# A nanobody against the strands of a Cytophagales outer membrane β-barrel

The surface covered by this nanobody was mostly β-strand, with a little adjoining loop, and mixed charged and polar side chains with hydrophobic ones and glycines. It belongs to an outer membrane protein β-barrel domain-containing protein from Cytophagales. Every structure and change in binding described here was computed, and none was measured.

Target sequence: MKTNLFATALTLALLMGWAWAHAQVRLDLESGLVLGTNYNKVRIPNQGGTTFNLAEDLSVKPKVFYRIRLGYTIADRHTISALYAPLTVRYEGAFPQPVNYNNVVFPADRATTAYYTFNSYRLTYRYDFVRRERWRVGAGLTAKIRDANVRLVSENRDTGYDNVGFVPLLNVYAAYRPTEQWTILVEGDALGSRFGRAEDIFAGLAYQLSPAVGLKAGYRVVEGGADVDDVYNFTWINYASVGLLVNF

Starting nanobody: QLQLVETGGGLVKPGGSLRLSCVVSGFSIIMSALAWVRQAPGKELEWVSSINALSGRAYYEDSVKGRFTISTDNAKNTLYLQMSSLKPEDTAVYYCARGGLGWLFIYGKYDHWGQGTQVTVSS

Backbone model:
């Protein structure tokens, strides 16, 4: 797998250093650690497959993640943004019982590696209906392309199950500024139904270093899954996040 | 209107090579799962290979691993199957198939198929 993580983020940051101070464009470079998964439950196929939980049955490996969001705000109320958020998490260990995954039987007590991929590509429109000195609150709609895969590898067994789908989500944003430099914020996307759910929520603090540059730190959860015809998968991923916010 | 058109089939001797093409029109393949499926005379449809056009992840049926390579050219909206070391048992009609986007947590299934191209491997 080719890694363009830091080169992409650095290129975007340098381009923003060359832009005129147009305070309507904002680049949000987020990175940090995947702290672990509360669960990552899988049954594929939904009929006949073995239910397993990657978080309980195997051990998650450390992961540095990144996310890139570019936003454009019109009339200080309308924000259009695009998000690039790839993620693959690795688990290693041995299953305590045989696992039938994707019509391949993985034996118990054999070294097994699992790769959980959840790539998210999003386009968001948000309208800020509260815009006050200390408060900004908005809501909107997100169009997400989900590129997901669960791959198991053990000895000479190697199989994965791909899914690409479109997911409309509600977007929310709430920010409180107790001072000119500090912001407390919650933002993200969410939708739930009887067939599944998707949540991607950040909560944390931001600090304005200069008119053009800020930092953020906080916690992000990416949570959700589906229970449908061929697939059962539900995952809860915890992130410790830091970020660079550049306005121009 | 979505159409899939296979080309590149033909007669080839054992050990030979062919490259199948599937040109998709009416819809971009970049958001699709794409597959090659074959049907030998008197037999059921058999999945051969599939690829996720967005990520490039590819999977192969055991009997063709190491001999066949699936790929896409997203700019040309085309799916390929490079077949090498062909055997008489590879003789079949080869179909390309496209899996639609999943919607609201419902996964897409193969919903569009080409009309097929004949591959014959014989002396």
């Amino acid at each position: 797998m080719k890694t363009n993580l830091f080169a992409t983020a650095l290129t975007l940051a340098l381009l923003m250093g060359w832009a005129w101070a147009h305070a309507q464009v904002r680049l949000d470079l987020e990175s940090g650690l995947v702290l672990g998964t509360n669960y990552n439950k899988v049954r594929i196929p939904n009929q006949g497959g073995t239910t397993f939980n990657l978080a309980e049955d195997l051990s998650v490996k450390p992961k540095v993640f990144y996310r890139i969001r570019l936003g454009y705000t019109i009339a200080d109320r309308h924000t259009i943004s695009a998000l690039y958020a790839p993620l693959t998490v690795r688990y290693e260990g041995a299953f305590p019982q045989p696992v039938n995954y994707n019509n391949v039987v993985f034996p118990a007590d054999r070294a097994t590696t699992a790769y959980y991929t959840f790539n998210s590509y999003r386009l968001t429109y948000r309208y800020d209906f509260v815009r006050r000195e200390r408060w900004r609150v908005g809501a909107g709609l997100t169009a997400k392309i989900r590129d997901a895969n669960v791959r198991l590898v053990s000895e000479n067994r190697d199989t994965g199950y791909d899914n690409v789908g479109f997911v409309p989500l509600l977007n929310v944003y709430a920010a409180y500024r107790p001072t000119e430099q500090w912001t407390i914020l919650v933002e993200g996307d969410a939708l739930g139904s009887r067939f599944g759910r998707a949540e991607d929520i950040f909560a944390g603090l931001a600090y304005q270093l200069s008119p053009a540059v800020g930092l953020k730190a906080g916690y992000r959860v990416v949570e959700g899954g589906a229970d449908v015809d061929d697939v059962y998968n539900f995952t809860w991923i915890n992130y410790a996040s830091v970020g660079l916010l550049v306005n121009f | 209107q979505l159409q899939l058109v296979e080309t590149g089939g033909g007669l080839v001797k054992p050990g030979g090579s062919l490259r199948l093409s599937c040109v998709v029109s009416g819809f971009s393949i970049i958001m699709s799962a794409l597959a090659w499926v074959r049907q030998a005379p008197g037999k059921e449809l058999e999945w051969v290979s599939s690829i996720n056009a967005l990520s490039g992840r590819a999977y192969y049926e055991d009997s063709v691993k190491g001999r066949f390579t699936i790929s896409t050219d997203n700019a040309k909206n085309t799916l390929y199957l490079q077949m090498s070391s062909l055997k008489p048992e590879d003789t079949a009609v080869y179909y390309c198939a496209r899996g639609g986007l999943g919607w609201l947590f419902i996964y897409g299934k193969y919903d569009h198929w080409g009309q097929g191209t004949q591959v014959t491997v014989s002396s």

Residues are numbered sequentially along each chain, without an antibody numbering scheme. At the start, the binder's CDR1 touched target I145, and CDR2 faced target D147, N149 and D162. CDR3 ran along target V164 to P168 and reached toward F195 and V231.

## Round 1: Y107→P

The replacement Y107→P in CDR3 greatly increased predicted affinity over the starting design. Tyrosine had rested against target R146, Y161, N163 and V231, whereas proline kept only N163 and V231. Contacts alone therefore did not explain the gain. Proline restricts its own backbone and may have helped hold the loop in a suitable shape. This variant became the incumbent.

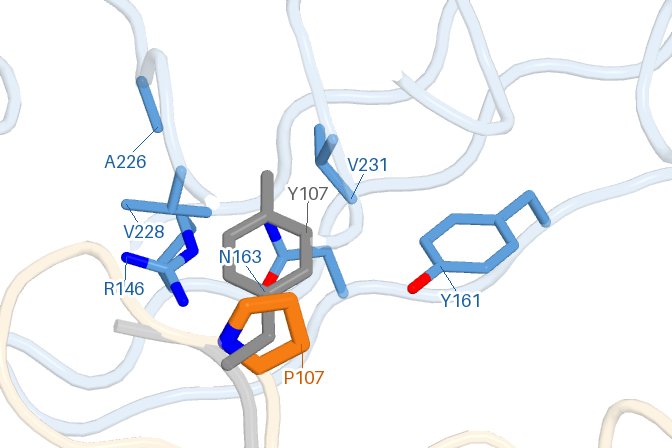
Y107→P, with the old side chain gray, the new one orange, and target residues, including R146, Y161, N163 and V231, blue. Dashes in these pictures mark polar contacts in a single prediction; some don't hold up in repeat predictions, and the text doesn't count them.

## Round 2: L101→P, W103→F and F105→G

Together, L101→P, W103→F and F105→G were strongly disfavored by the calculation. In the incumbent's CDR3, L101 lay against target I145, V164 and G165, W103 against F166, and F105 against V167, L191, F195, G196, R197 and A226. The variant could not be placed reliably on the target. Loss of hydrophobic surface was a plausible cause, but this round could not apportion the blame, and the incumbent stayed.

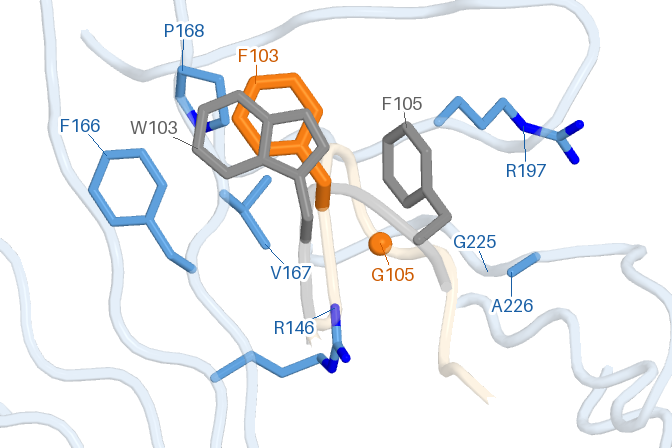
F105→G and W103→F near target F166, V167, P168 and R197.

## Round 3: F105→G

On its own, F105→G sharply decreased predicted affinity and was dropped. Glycine removed the ring that had covered the target patch around F195, and no dependable binding geometry emerged. In this incumbent, CDR3 probably relied on that packing or could not afford glycine's extra flexibility.

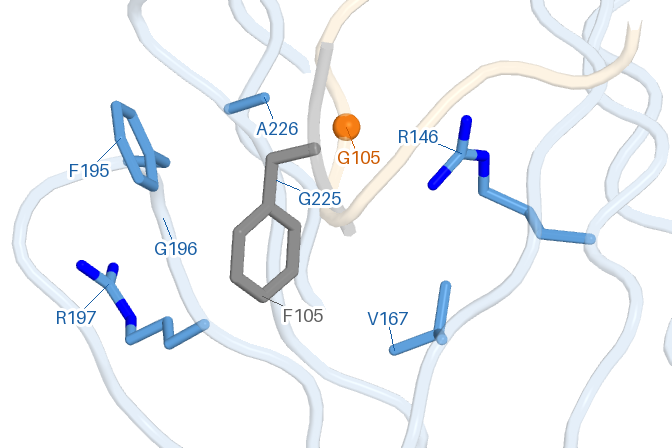
F105→G beside target V167, F195, G196 and R197.

## Round 4: Y59→T, F105→Y and P107→F

The combination of Y59→T, F105→Y and P107→F was predicted to be severely damaging. Binder Y59, in CDR2, had hydrogen-bonded to target N149 and leaned on G160, a reach that threonine would probably lack. In CDR3, position 105 gained a hydroxyl and position 107 lost proline's restraint. With no trustworthy model of the complex, these effects could not be separated, and none of the replacements was kept.

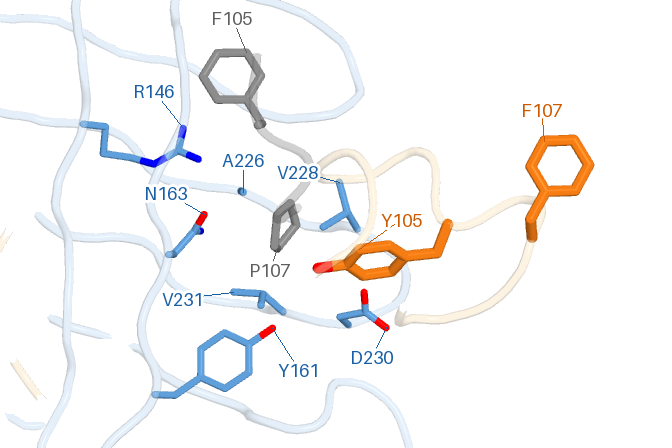
F105→Y and P107→F overlaid on the earlier design's pose, with target R146, N163, A226 and V231.

## Round 5: F105→S

Predicted affinity fell steeply with F105→S, and the incumbent stood. Small, polar serine could hardly cover target V167, L191 and F195 as phenylalanine had, and the binder's placement became uncertain. Since serine is less flexible than glycine, the result suggested that the missing ring mattered in this background.

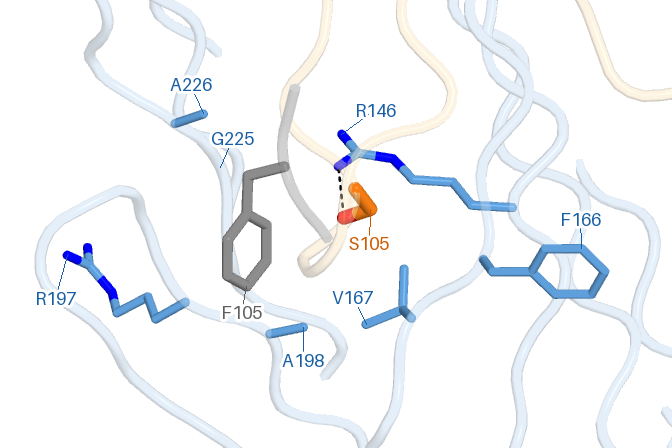
F105→S among target F166, V167, R197 and A226.

## Round 6: R57→Y, W103→H and F105→T

The calculation heavily disfavored R57→Y, W103→H and F105→T as a set. Binder R57, in CDR2, had formed salt bridges with target D147 and D162, which neutral tyrosine cannot make. The other replacements shrank the CDR3 side chains facing target F166 and the F195 patch. Any of these losses could have contributed, but no convincing complex was available to inspect, and the set was discarded.

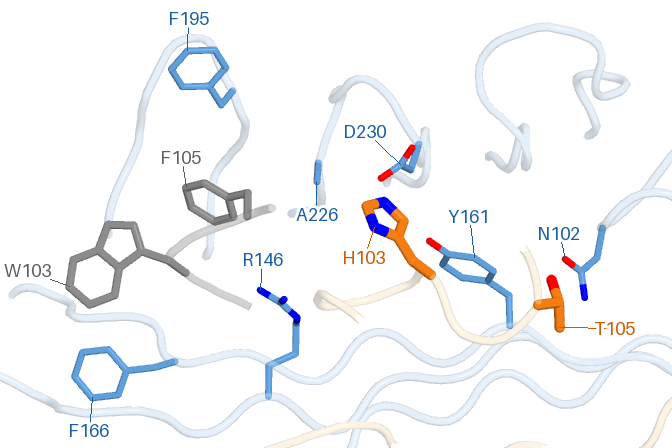
F105→T and W103→H superimposed on the earlier design's pose, near target F166, F195 and A226.

## Round 7: Y59→W

Y59→W brought a large decrease in predicted affinity, so tyrosine stayed. Its hydrogen bond to target N149 and contact with G160 gave way to an unresolved binding mode. Tryptophan is also aromatic, but it is bulkier and lacks the hydroxyl, so this CDR2 site may depend on tyrosine's shape, its hydrogen bond, or both.

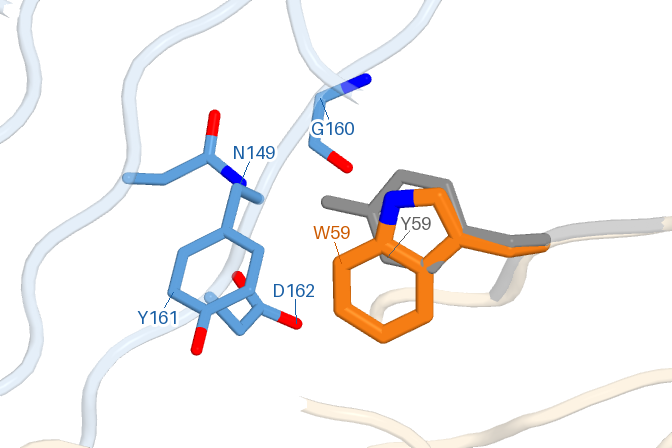
Y59→W laid onto the earlier design's pose, beside target N149, G160, Y161 and D162.

## Round 8: Y59→F, L104→H and G108→H

Making Y59→F, L104→H and G108→H together was predicted to be highly damaging. Phenylalanine had no hydroxyl to offer target N149. In CDR3, L104 had sat against target P168 while its backbone hydrogen-bonded to R146 and F166, and G108 had only grazed V164. The histidines added polarity at one site and bulk at the other. The model could not settle on an orientation, leaving the cause open and the incumbent unchanged.

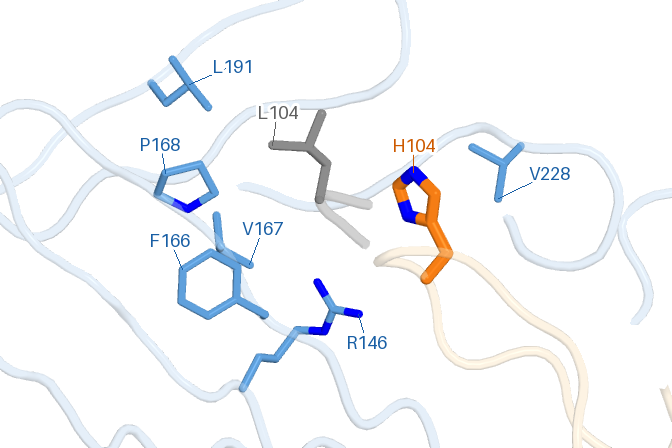
L104→H overlaid on the earlier design's pose, with target R146, F166, V167 and P168.

## Round 9: G102→K

G102→K was strongly disfavored by the calculation and was not retained. This CDR3 glycine had made main-chain hydrogen bonds with the backbone of target V164 and F166, much as neighboring β-strands do. The lysine variant had no credible docked arrangement. A long side chain may be awkward where two backbones approach so closely.

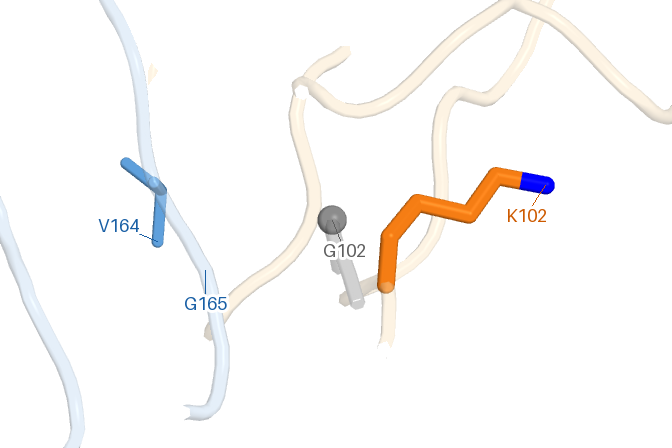
G102→K next to target V164 and G165.

## Round 10: M31→L, G99→K and G100→S

Predicted affinity increased with M31→L, G99→K and G100→S. In CDR1, leucine preserved methionine's contact with target I145. Neither CDR3 glycine had engaged the target consistently, but K99 now hydrogen-bonded to the backbone of target D162 and S100 brushed V164. Binder L101 also gained contact with target F166. Replacing two glycines may have steadied the loop, although no single replacement could be credited. All three entered the new incumbent alongside P107.

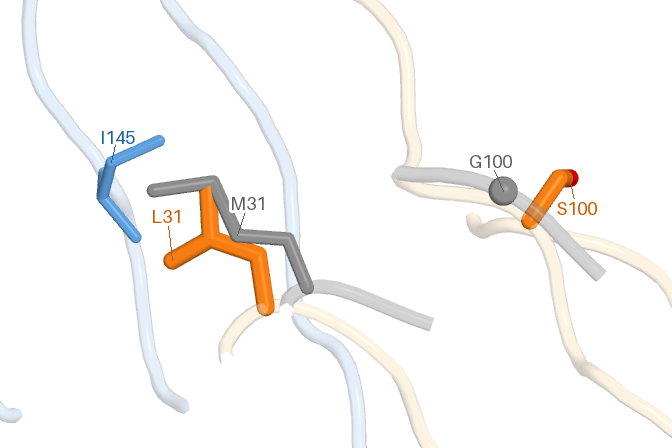
M31→L and G100→S, shown with target I145.

## Round 11: W103→F

W103→F was predicted to be tolerated, with essentially no change from the incumbent. The smaller ring still met target F166 and also reached P168, while binder F105 picked up target A226. Either aromatic side chain seemed adequate at this CDR3 position. With no clear advantage to the exchange, tryptophan remained.

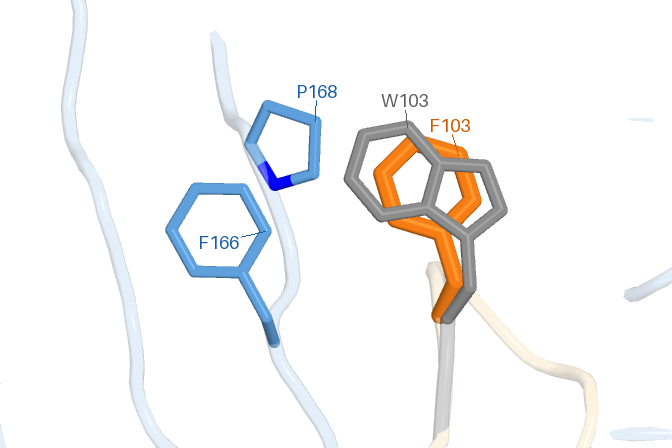
W103→F beside target F166 and P168.

## Round 12: L31→Y

The replacement L31→Y decreased predicted affinity. Leucine, like methionine before it, had touched target I145, whereas tyrosine made no lasting target contact. An aliphatic side chain apparently suited this small hydrophobic spot better than a broad ring with a polar tip, and leucine was kept.

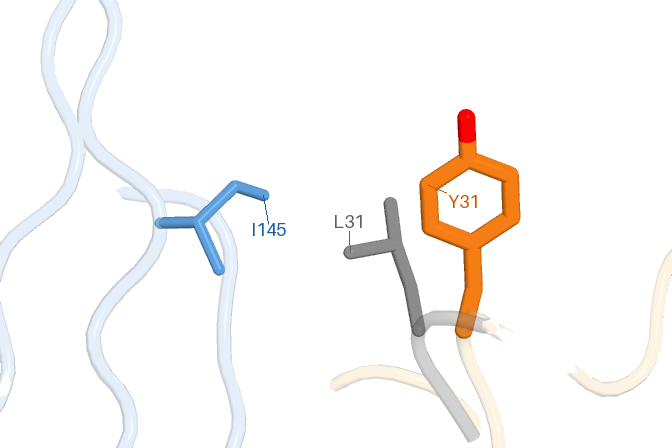
L31→Y shown with target I145.

## Round 13: G102→Q

G102→Q was predicted to be very damaging. Glutamine preserved the backbone pairing with target V164 and F166, added hydrogen bonds to R146 and N163, and touched G165. Binder F105 also gained target V167 and A198.

Elsewhere, however, binder K99 lost its hydrogen bond to target D162, the L104 backbone lost its bond to target R146, and P107 left target N163. As with lysine, accommodating a side chain here may have disturbed the loop at a cost the new contacts did not repay. Glycine stayed.

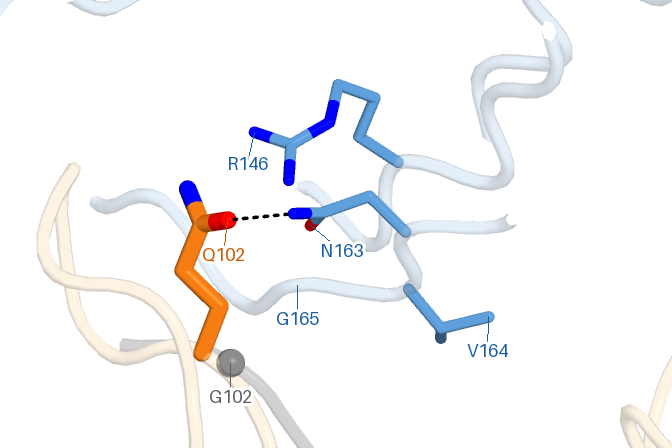
G102→Q among target R146, N163, V164 and G165.

## Round 14: A33→I

The calculation favored A33→I, and the variant became the incumbent. Alanine in CDR1 had made no persistent contact, while the larger, branched isoleucine reached target D162 and V164, probably filling spare room at the interface. Binder K99 lost its hydrogen bond to the backbone of target D162, suggesting that this bond was dispensable here.

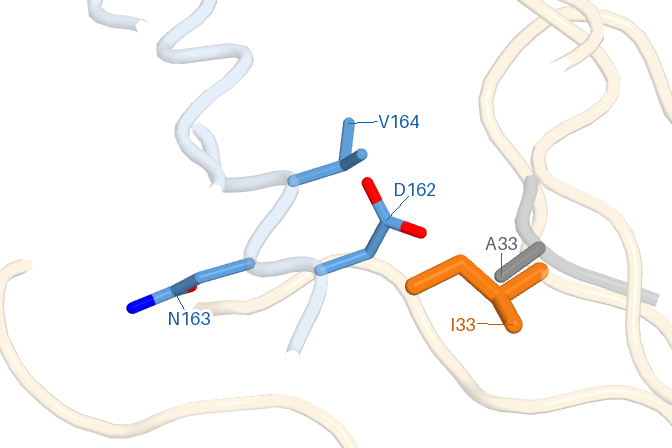
A33→I beside target D162, N163 and V164.

## Round 15: F105→G

Made in the updated incumbent, F105→G left predicted affinity about the same. The ring's contacts with target F195, G196, R197 and A198 disappeared, but the glycine backbone hydrogen-bonded to target N163. Binder W103 gained target P168 and binder I106 gained target V228, while binder N52 lost a hydrogen bond to target D162.

The same replacement had been strongly disfavored in round 3. The intervening changes at binder positions 31, 33, 99 and 100 had apparently reduced reliance on the ring, though which of them mattered was unresolved. Glycine offered no clear gain, so phenylalanine remained.

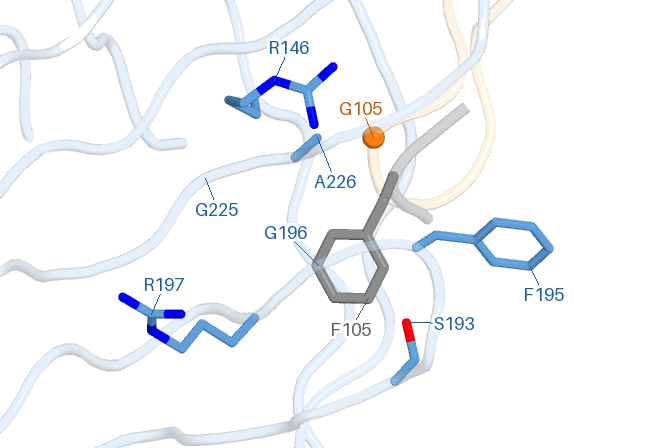
F105→G near target S193, F195, G196 and R197.

## The best design and what the target wants

The best design overall was the incumbent from round 14, carrying M31→L, A33→I, G99→K, G100→S and Y107→P. Its predicted affinity was far above that of the start, and its interface was modelled with confidence.

Final nanobody: QLQLVETGGGLVKPGGSLRLSCVVSGFSIILSILAWVRQAPGKELEWVSSINALSGRAYYEDSVKGRFTISTDNAKNTLYLQMSSLKPEDTAVYYCARKSLGWLFIPGKYDHWGQGTQVTVSS

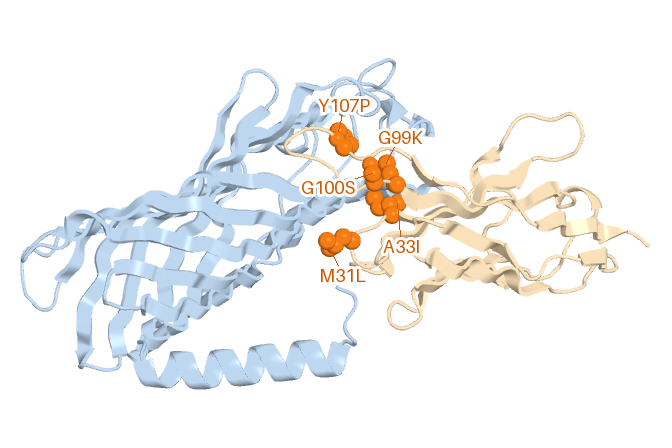
The whole final complex, with the target pale blue, the binder pale orange, and side chains that differ from the start as orange spheres.

The predictions favored a CDR3 that pairs its backbone with target V164 and F166 through binder G102 and L104. Around that pairing, the preferred design placed L101 over target V164 to F166, an aromatic at 103 against F166, and proline at 107 near target N163 and V231. Phenylalanine at 105 covered the target's F195 patch, although the need for it depended on the rest of the binder.

In CDR1, the calculation favored aliphatic side chains, with L31 on target I145 and I33 on D162 and V164. CDR2 supplied the polar complement: N52 and R57 engaged target D147 and D162, and Y59 hydrogen-bonded to N149, while L54 lay on Y121. Of these CDR2 residues, only Y59 was tested alone.

The predictions argued against long side chains at binder position 102, tryptophan at 59 and tyrosine at 31, and against a small residue at 105 unless the surrounding interface can compensate.